Scientist: What surface does this 70-residue minibinder cover on its target, D,D-heptose 1,7-bisphosphate phosphatase from Actinomycetes?

The target: MSEPVTIPPARPDALWDIVFLDRDGTLNERVVGGYVDDPERVVLLPGAAGAVARLNAAGLPVVVVTNQRGLATGRLSEEQYAAVTARIADLLAARGAWIDATFVCRHDHGQCDCRKPADGLFRQALAAAPWADPARCVMVGDMPGDVAPARGLGITAYQLGTDVPDLAATVERILR

The starting binder: MKVELTYRNERGELVTVDVEAEDPRELVDKADEAVDYMAKKGYIPLTPDGKPVKSLEDFADYIYYYKKEN

Backbone model:
């Protein structure tokens, strides 16, 4: 049904092959006790759009890997997910930034190998980008379950609030 | 297996509920039902250290993986 996901290659002289980002808690605010289900309530985290713009300008593919269990449980409809996704894209675009590809786990626990902290979303992205070396990739997320699977694949990973304070600081670090 | 779920309302009042299930996924399903019921009464779930759960995504992971390890 869905189109094959493609990831554009990094610029030939780029420092990294792919920058992976979590969505909720990394690009946009989480909804306490809920899901991000209302495009009108989407809030980008401070500095997130500027950080993504810097990655884009550096010629690095930016790939989102996100768990959306709400799609499996019915707490989040596909229409809500699409509207939120579109709103995030619009907010980024207003700052000259974009996401190159998104990989989503739509499953409940025990139904797949893609839901983080399993590594299936990363493996799907790497399969779509056979030119990419995991050792030349970076992952940024705000939870241990975001970074552990990446590290298990040899991807350099930063946990926000632990390894680095925010996405902007992380981008400063990895672009040096 | 079982987990003790703690909820807090706007006034800071706490309610603790034990949820018991045969496996971690069933435990999460029961916790999901409890979250919906408690939200209608103005309560939000807390992490074991007493802070509001950041999201239902995180809460589900906490329930699922914590019990699997124990």
């Amino acid at each position: 049904m869905s189109e094959p996901v493609t990831i554009p290659p990094a610029r030939p002289d780029a420092l990294w092959d792919i920058v992976f980002l979590d969505r909720d808690g990394t690009l946009n605010e989480r909804v306490v006790g809920g899901y991000v289900d209302d495009p009108e309530r989407v809030v980008l985290l401070p500095g997130a759009a500027g950080a993504v713009a810097r990655l884009n300008a550096a010629g690095l593919p930016v790939v989102v890997v996100t768990n959306q269990r709400g799609l499996a449980t019915g707490r989040l409809s596909e229409e809500q997910y699409a509207a939120v996704t579109a709103r995030i894209a619009d907010l980024l675009a207003a700052r000259g930034a974009w996401i190159d590809a998104t990989f989503v786990c739509r499953h409940d626990h025990g139904q797949c190998d893609c839901r983080k902290p399993a590594d299936g979303l990363f493996r799907q992205a790497l399969a779509a980008a056979p030119w990419a070396d995991p050792a030349r990739c970076v992952m940024v997320g705000d939870m241990p379950g975001d970074v552990a699977p990446a590290r298990g694949l040899g991807i350099t990973a930063y946990q926000l609030g632990t390894d680095v304070p925010d996405l902007a600081a992380t981008v400063e670090r990895i672009l040096r | 297996m079982k987990v003790e779920l703690t909820y807090r309302n706007e006034r800071g009042e706490l309610v603790t509920v034990d949820v018991e299930a045969e496996d971690p996924r069933e435990l999460v399903d029961k916790a999901d039902e409890a979250v919906d019921y408690m939200a209608k009464k103005g309560y939000i779930p807390l992490t074991p250290d007493g802070k509001p759960v950041k999201s239902l995504e995180d809460f589900a992971d906490y329930i699922y993986y914590y019990k699997k390890e124990n």

Colleague: A patch made mostly of loops, with arginines R30, R69, R75 and R115, a G33–G34–Y35 stretch, and H109 and M143. The binder meets it with two helices and a loop. All structures and binding effects here are computed estimates, untested by experiment.

Scientist: If we introduce S55D+D58M, should we expect the binder to improve?

Colleague: Yes, improvement is expected, and this becomes the template. The salt bridge to target R30 moves from position 58 to D55, replacing serine's hydrogen bond, despite the target's acidic D24 nearby. M58 lies against target R30 and M143. The pair plausibly keeps the charge pairing while adding nonpolar contact.

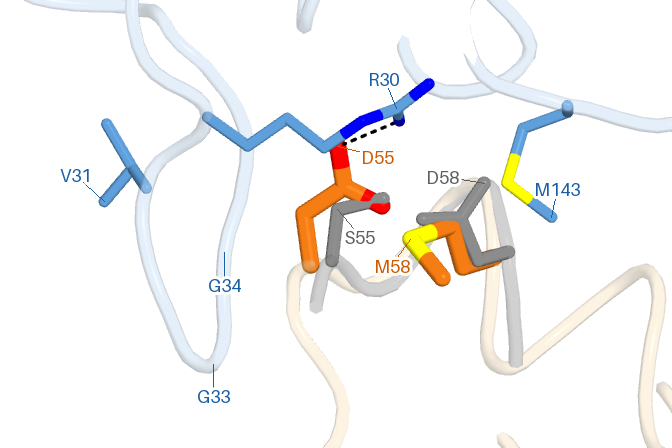
S55D+D58M near target R30 and M143, with old side chains gray, new ones orange and target residues blue. Dashes in these pictures mark polar contacts in a single prediction; some don't hold up in repeat predictions, and the text doesn't count them.

Scientist: Does M58Y+A60I weaken the hold on the target?

Colleague: Yes, the predicted hold is reduced. M58 touched target R30 and M143, and A60 touched R69. The variant has no reliable placement, so its contacts are unknown. A rigid ring or branched side chain may fit poorly.

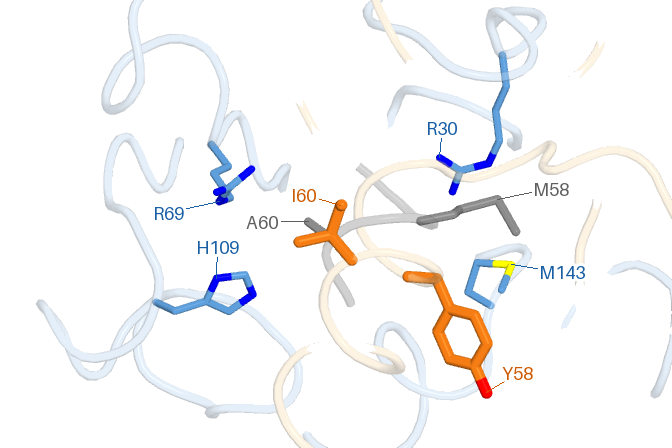
M58Y+A60I beside target R30, R69, H109 and M143.

Scientist: In short, what is the expected effect of D29S+D36N+M58Y?

Colleague: Greatly diminished binding, with no dependable pose. Serine removes a charge near the target's like-charged D108, but asparagine cannot keep D36's salt bridge to target R75, and M58 is again replaced.

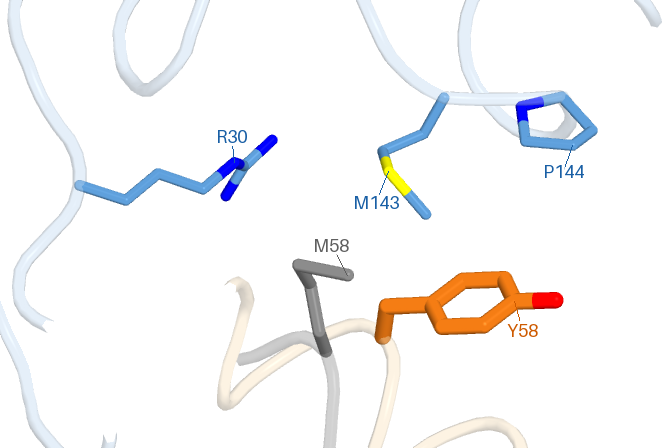
M58Y with target R30, M143 and P144.

Scientist: Can L56E+Y64L out-bind the template?

Colleague: No, it is predicted to fall far short, with its placement uncertain. L56 nestled against target G33, G34, Y35 and R75, where a charge may be costly to bury. Y64's ring also rested on target H109.

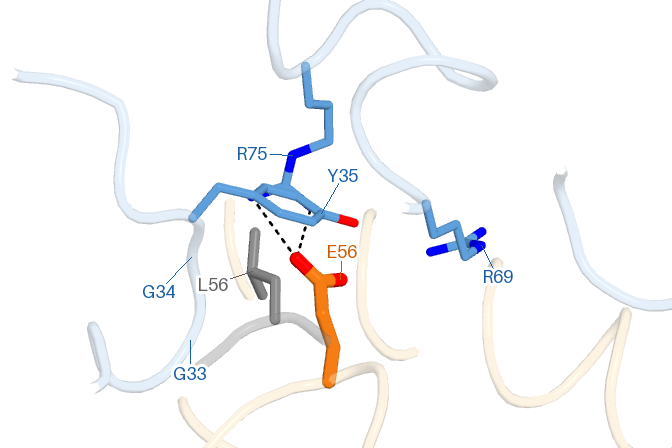
L56E among target G33, G34, Y35, R69 and R75.

Scientist: Is the binder worse after D55I+D61S?

Colleague: Yes, much worse in the predictions, which settle on no pose. D55 paired with target R30, while D61 paired with R115 and hydrogen-bonded to H109. Neither replacement can form a salt bridge.

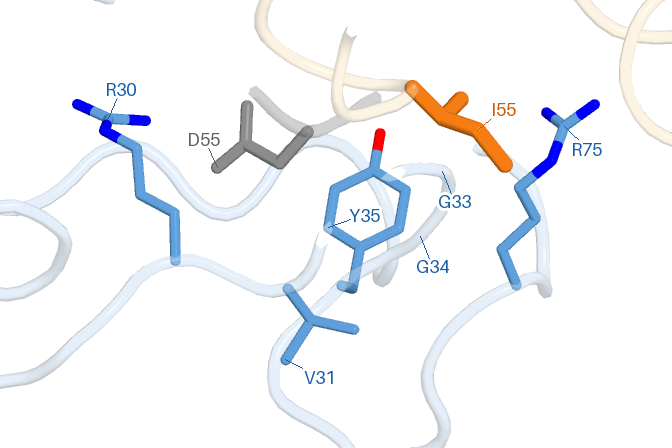
D55I near target R30 and G33, overlaid on the earlier design's pose.

Scientist: Should we expect D61Y+Y64F to help?

Colleague: No, expect a steep decline, without a trustworthy pose. Phenylalanine keeps the ring that met target H109, but Y61 swaps the charge facing target R115 for bulk, which seems the likelier problem.

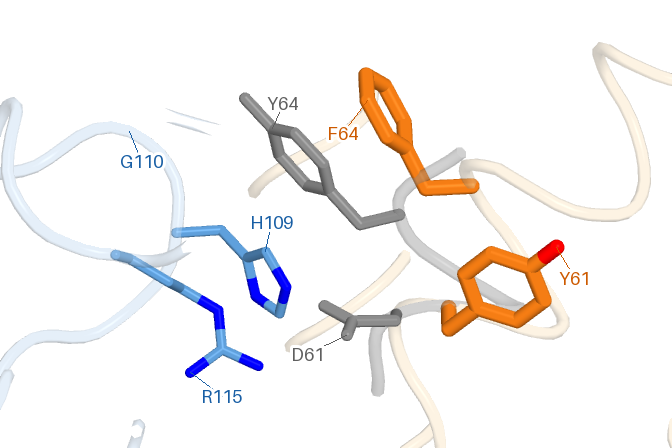
D61Y+Y64F by target H109 and R115, overlaid on the earlier pose.

Scientist: Does V35Q+Y64F loosen the hold?

Colleague: Yes, sharply in the models, and the position is unresolved. V35 only grazed target R75, and F64 loses just a hydroxyl from the ring beside target H109. The old contacts don't explain so large a drop.

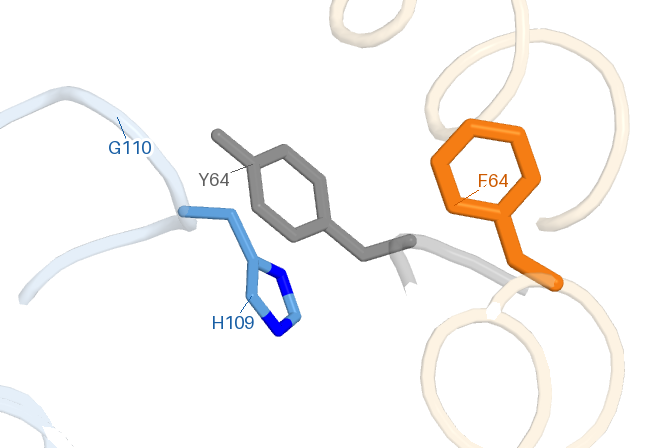
Y64F by target H109 and G110, overlaid on the earlier pose.

Scientist: What is the expected effect of R25K+V28I+D55H?

Colleague: Much weaker binding, with no credible placement. R25 leaned on target Q111 and V28 brushed R69, and both changes are conservative. Histidine, though, gives up D55's negative charge beside target R30.

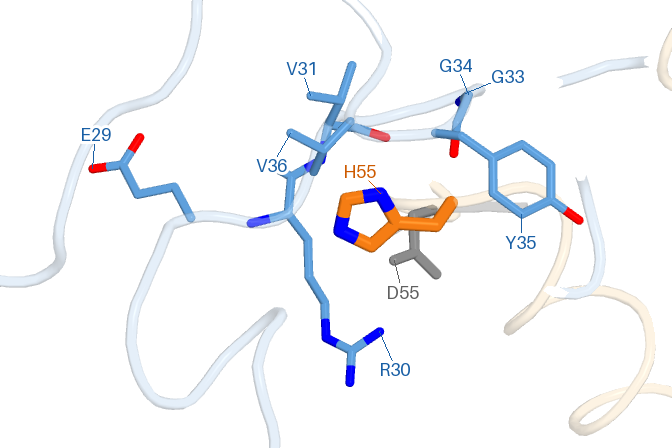
D55H near target E29, R30 and V31, overlaid on the earlier pose.

Scientist: Can D36N+D55S beat the template?

Colleague: No, it is predicted to trail badly, with the pose in doubt. The salt bridges to target R75 and R30 both lose their acid. The starting design also had S55, but there D58 could pair with R30.

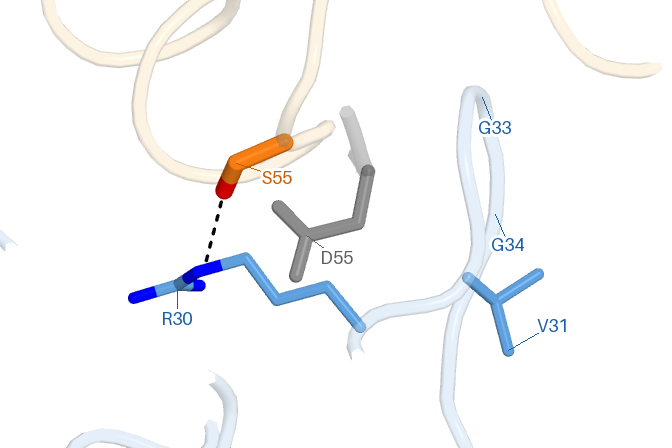
D55S beside target R30, V31, G33 and G34.

Scientist: Is Y7F+K54S a worse binder than the template?

Colleague: No, it is predicted to bind better and becomes the template. Position 7 makes no lasting target contact either way. S54 gives up lysine's contact with target R30 but keeps the backbone hydrogen bond to V32. Removing a positive charge beside an arginine may help. Elsewhere, binder V53 gains a backbone bond to target G33 and Y65 reaches H109, while binder D32 loses its bond to R75's backbone and E57 leaves Y35.

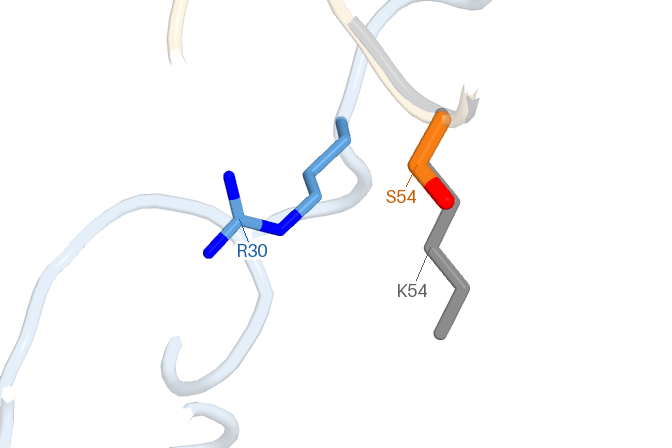
K54S next to target R30.

Scientist: If we introduce E33Y+E57F, should we expect improvement?

Colleague: No, expect a large decline and no settled pose. E33 hardly met target R75, but E57 formed a salt bridge with R115 and a hydrogen bond to R69's backbone. Phenylalanine's side chain can do neither.

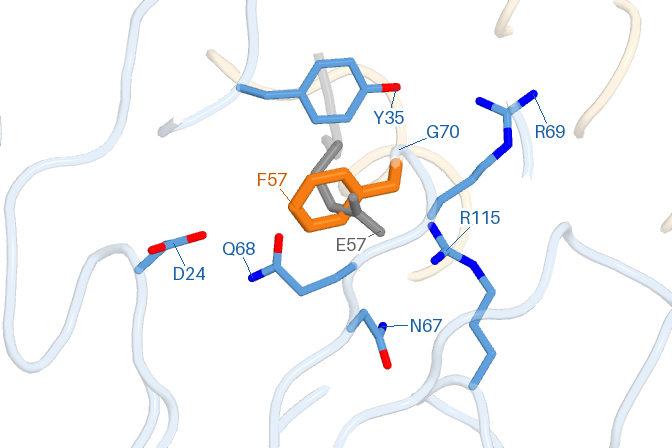
E57F among target N67, Q68, R69 and R115.

Scientist: Does D32N+S54I reduce the hold?

Colleague: Yes, the computed hold drops greatly, and the placement is unreliable. Neutral asparagine forfeits D32's salt bridges to target R69 and R75. Branched isoleucine might also disturb the loop's backbone bond to target V32.

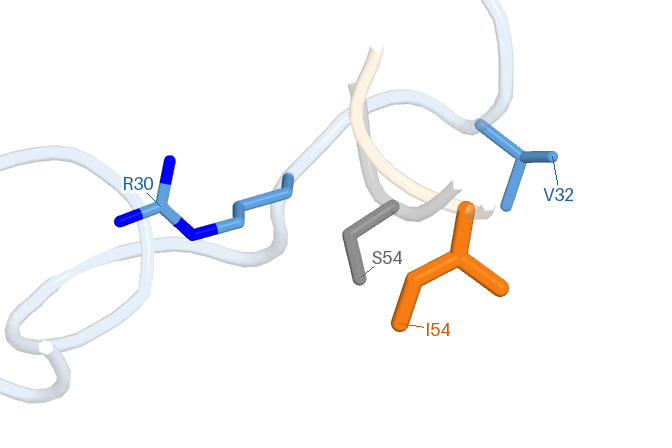
S54I beside target R30 and V32.

Scientist: Briefly, what should M38L+P48I+A60F do?

Colleague: It is expected to enhance binding, and is carried forward. Positions 38 and 48 have no persistent target contact before or after. A60 touched only target R69, whereas F60 also reaches R75, and binder D32 regains its bond to R75's backbone. Aromatic rings pack well against arginine, though the other mutations may contribute through the fold.

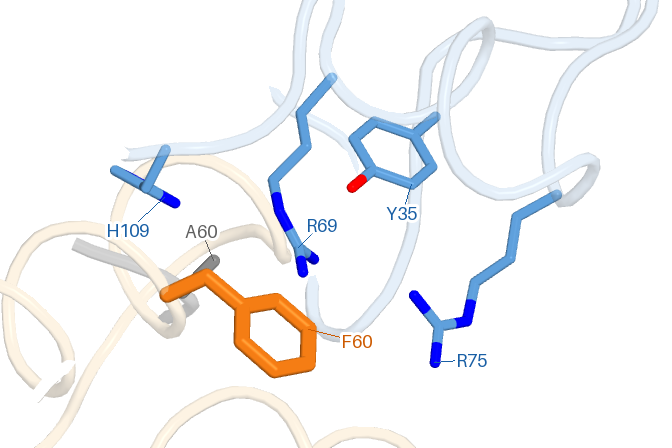
A60F with target Y35, R69, R75 and H109.

Scientist: Can S54Y+D55L+F60Y out-bind that template?

Colleague: No, the predictions put it far behind, with no clear pose. Leucine removes D55's pairing with target R30. Tyrosines add bulk at S54, now backbone-bonded to target G33, and a hydroxyl where F60 met R69 and R75.

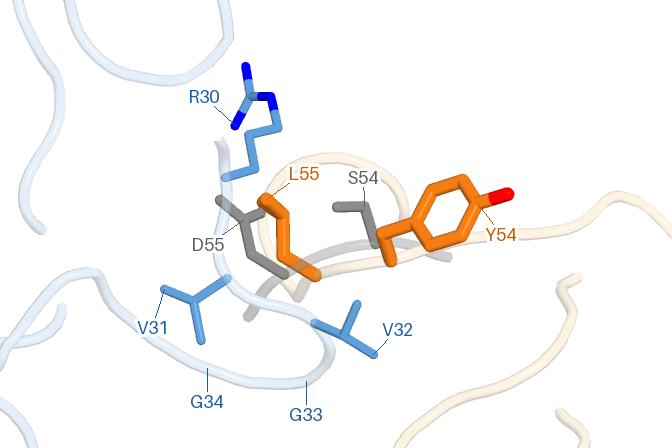
S54Y+D55L along target R30 to G34.

Scientist: Is the binder worse after R25K+D55Y+E57Y?

Colleague: Yes, it is modelled as far worse, with an uncertain placement. The tyrosines replace the acids paired with target R30 and R115. Lysine may also miss R25's current salt bridge to target D108 and hydrogen bond to H109's backbone.

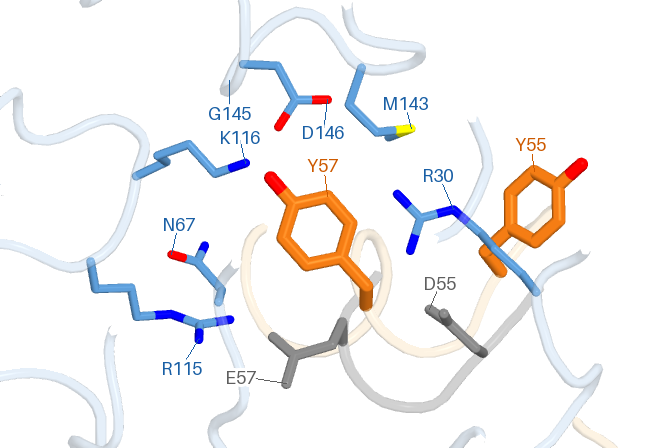
D55Y+E57Y near target R30, N67 and R115.

Scientist: Should we expect V28Q+D61K to improve things?

Colleague: No, expect a heavy loss, with no pose to rely on. V28 only skimmed target R69 and D108. Lysine reverses the charge that D61 offered target R115, probably turning attraction into repulsion.

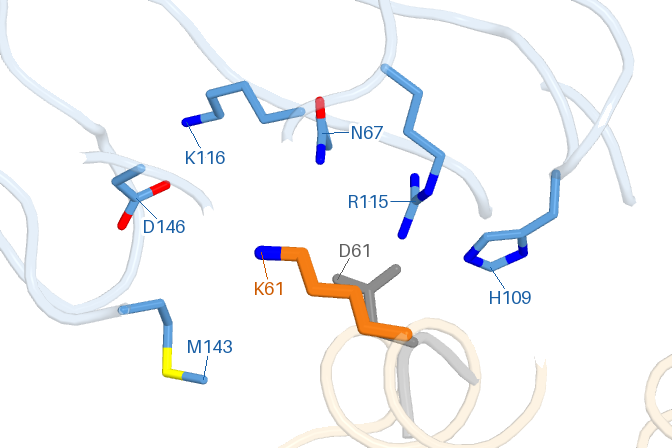
D61K near target H109, R115 and D146, overlaid on the earlier pose.

Scientist: Does D32E+D36S weaken the hold?

Colleague: Yes, greatly in the predictions, and the binder shifts. E32 keeps the salt bridges to target R69 and R75 and gains a hydrogen bond to Y35, but loses the one to R75's backbone. S36 scarcely reaches R75, where D36 made a salt bridge. Binder I44 and P45 also leave target G33. Keeping the charge at 32 appears insufficient here.

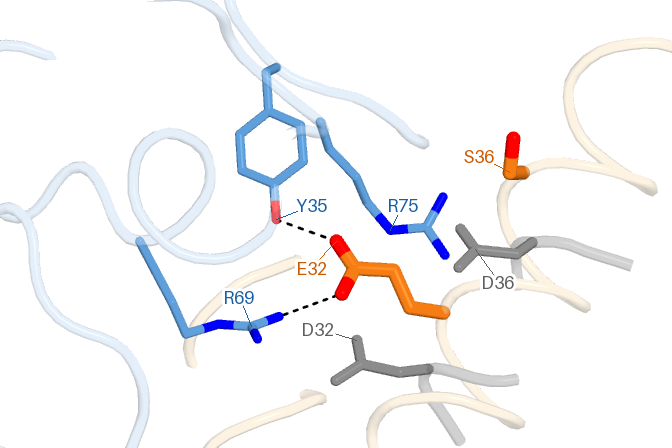
D32E+D36S with target Y35, R69 and R75.

Scientist: What is the expected effect of L46H+F59L?

Colleague: Enhanced binding, so both mutations stay. Neither position contacts the target consistently, before or after. Binder I44 loses contact with target V32 and G33, and F60 with R75. The contacts don't explain the gain.

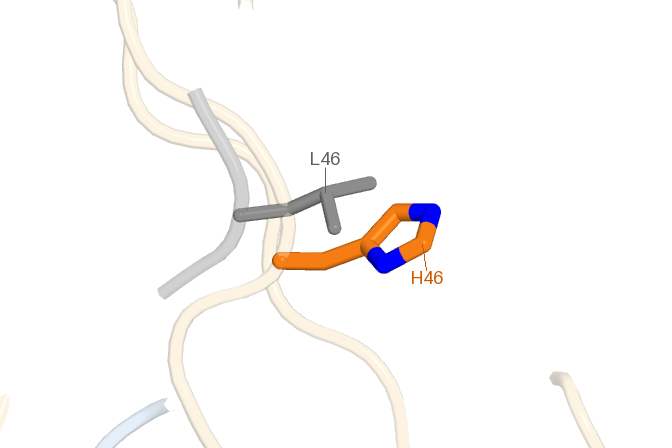
L46H, with no target residue close enough to be drawn.

Scientist: Which design comes out best overall?

Colleague: That last one, Y7F+M38L+L46H+P48I+K54S+S55D+D58M+F59L+A60F. It is predicted to bind far better than the start, with a confidently modelled interface.

Its sequence: MKVELTFRNERGELVTVDVEAEDPRELVDKADEAVDYLAKKGYIPHTIDGKPVSDLEMLFDYIYYYKKEN

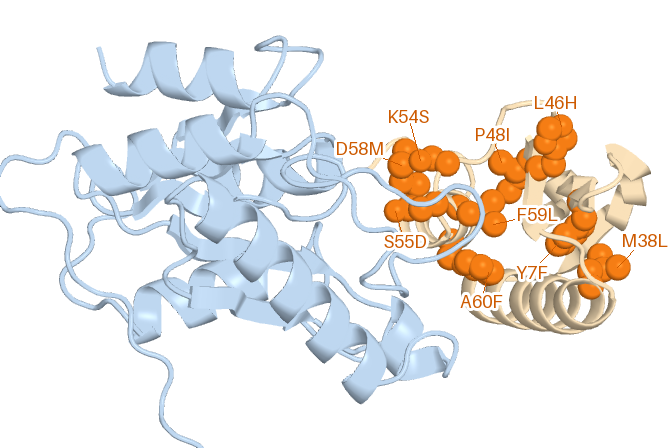
The final complex, with the target pale blue, the binder pale orange and side chains changed from the start as orange spheres.

Scientist: So what does this target want from a binder?

Colleague: The predictions chiefly favor acids facing its arginines: binder D32 for R69 and R75, D36 for R75, D55 for R30, and E57 and D61 for R115. Binder R25 supplies the opposite charge for target D108.

Around those, they favor a small serine at 54 and leucine at 56, whose backbones bond to the target's glycines, flexible methionine at 58 against target R30 and M143, phenylalanine at 60 against R69, and tyrosines at 64 and 65 against H109.

They argue against neutralizing or reversing those acids, lengthening D32, charging position 56, or placing bulky residues at 54 or tyrosine at 58. Every trial combined mutations, so each single-position preference is an inference, with the repeated declines on losing the acids giving the strongest support.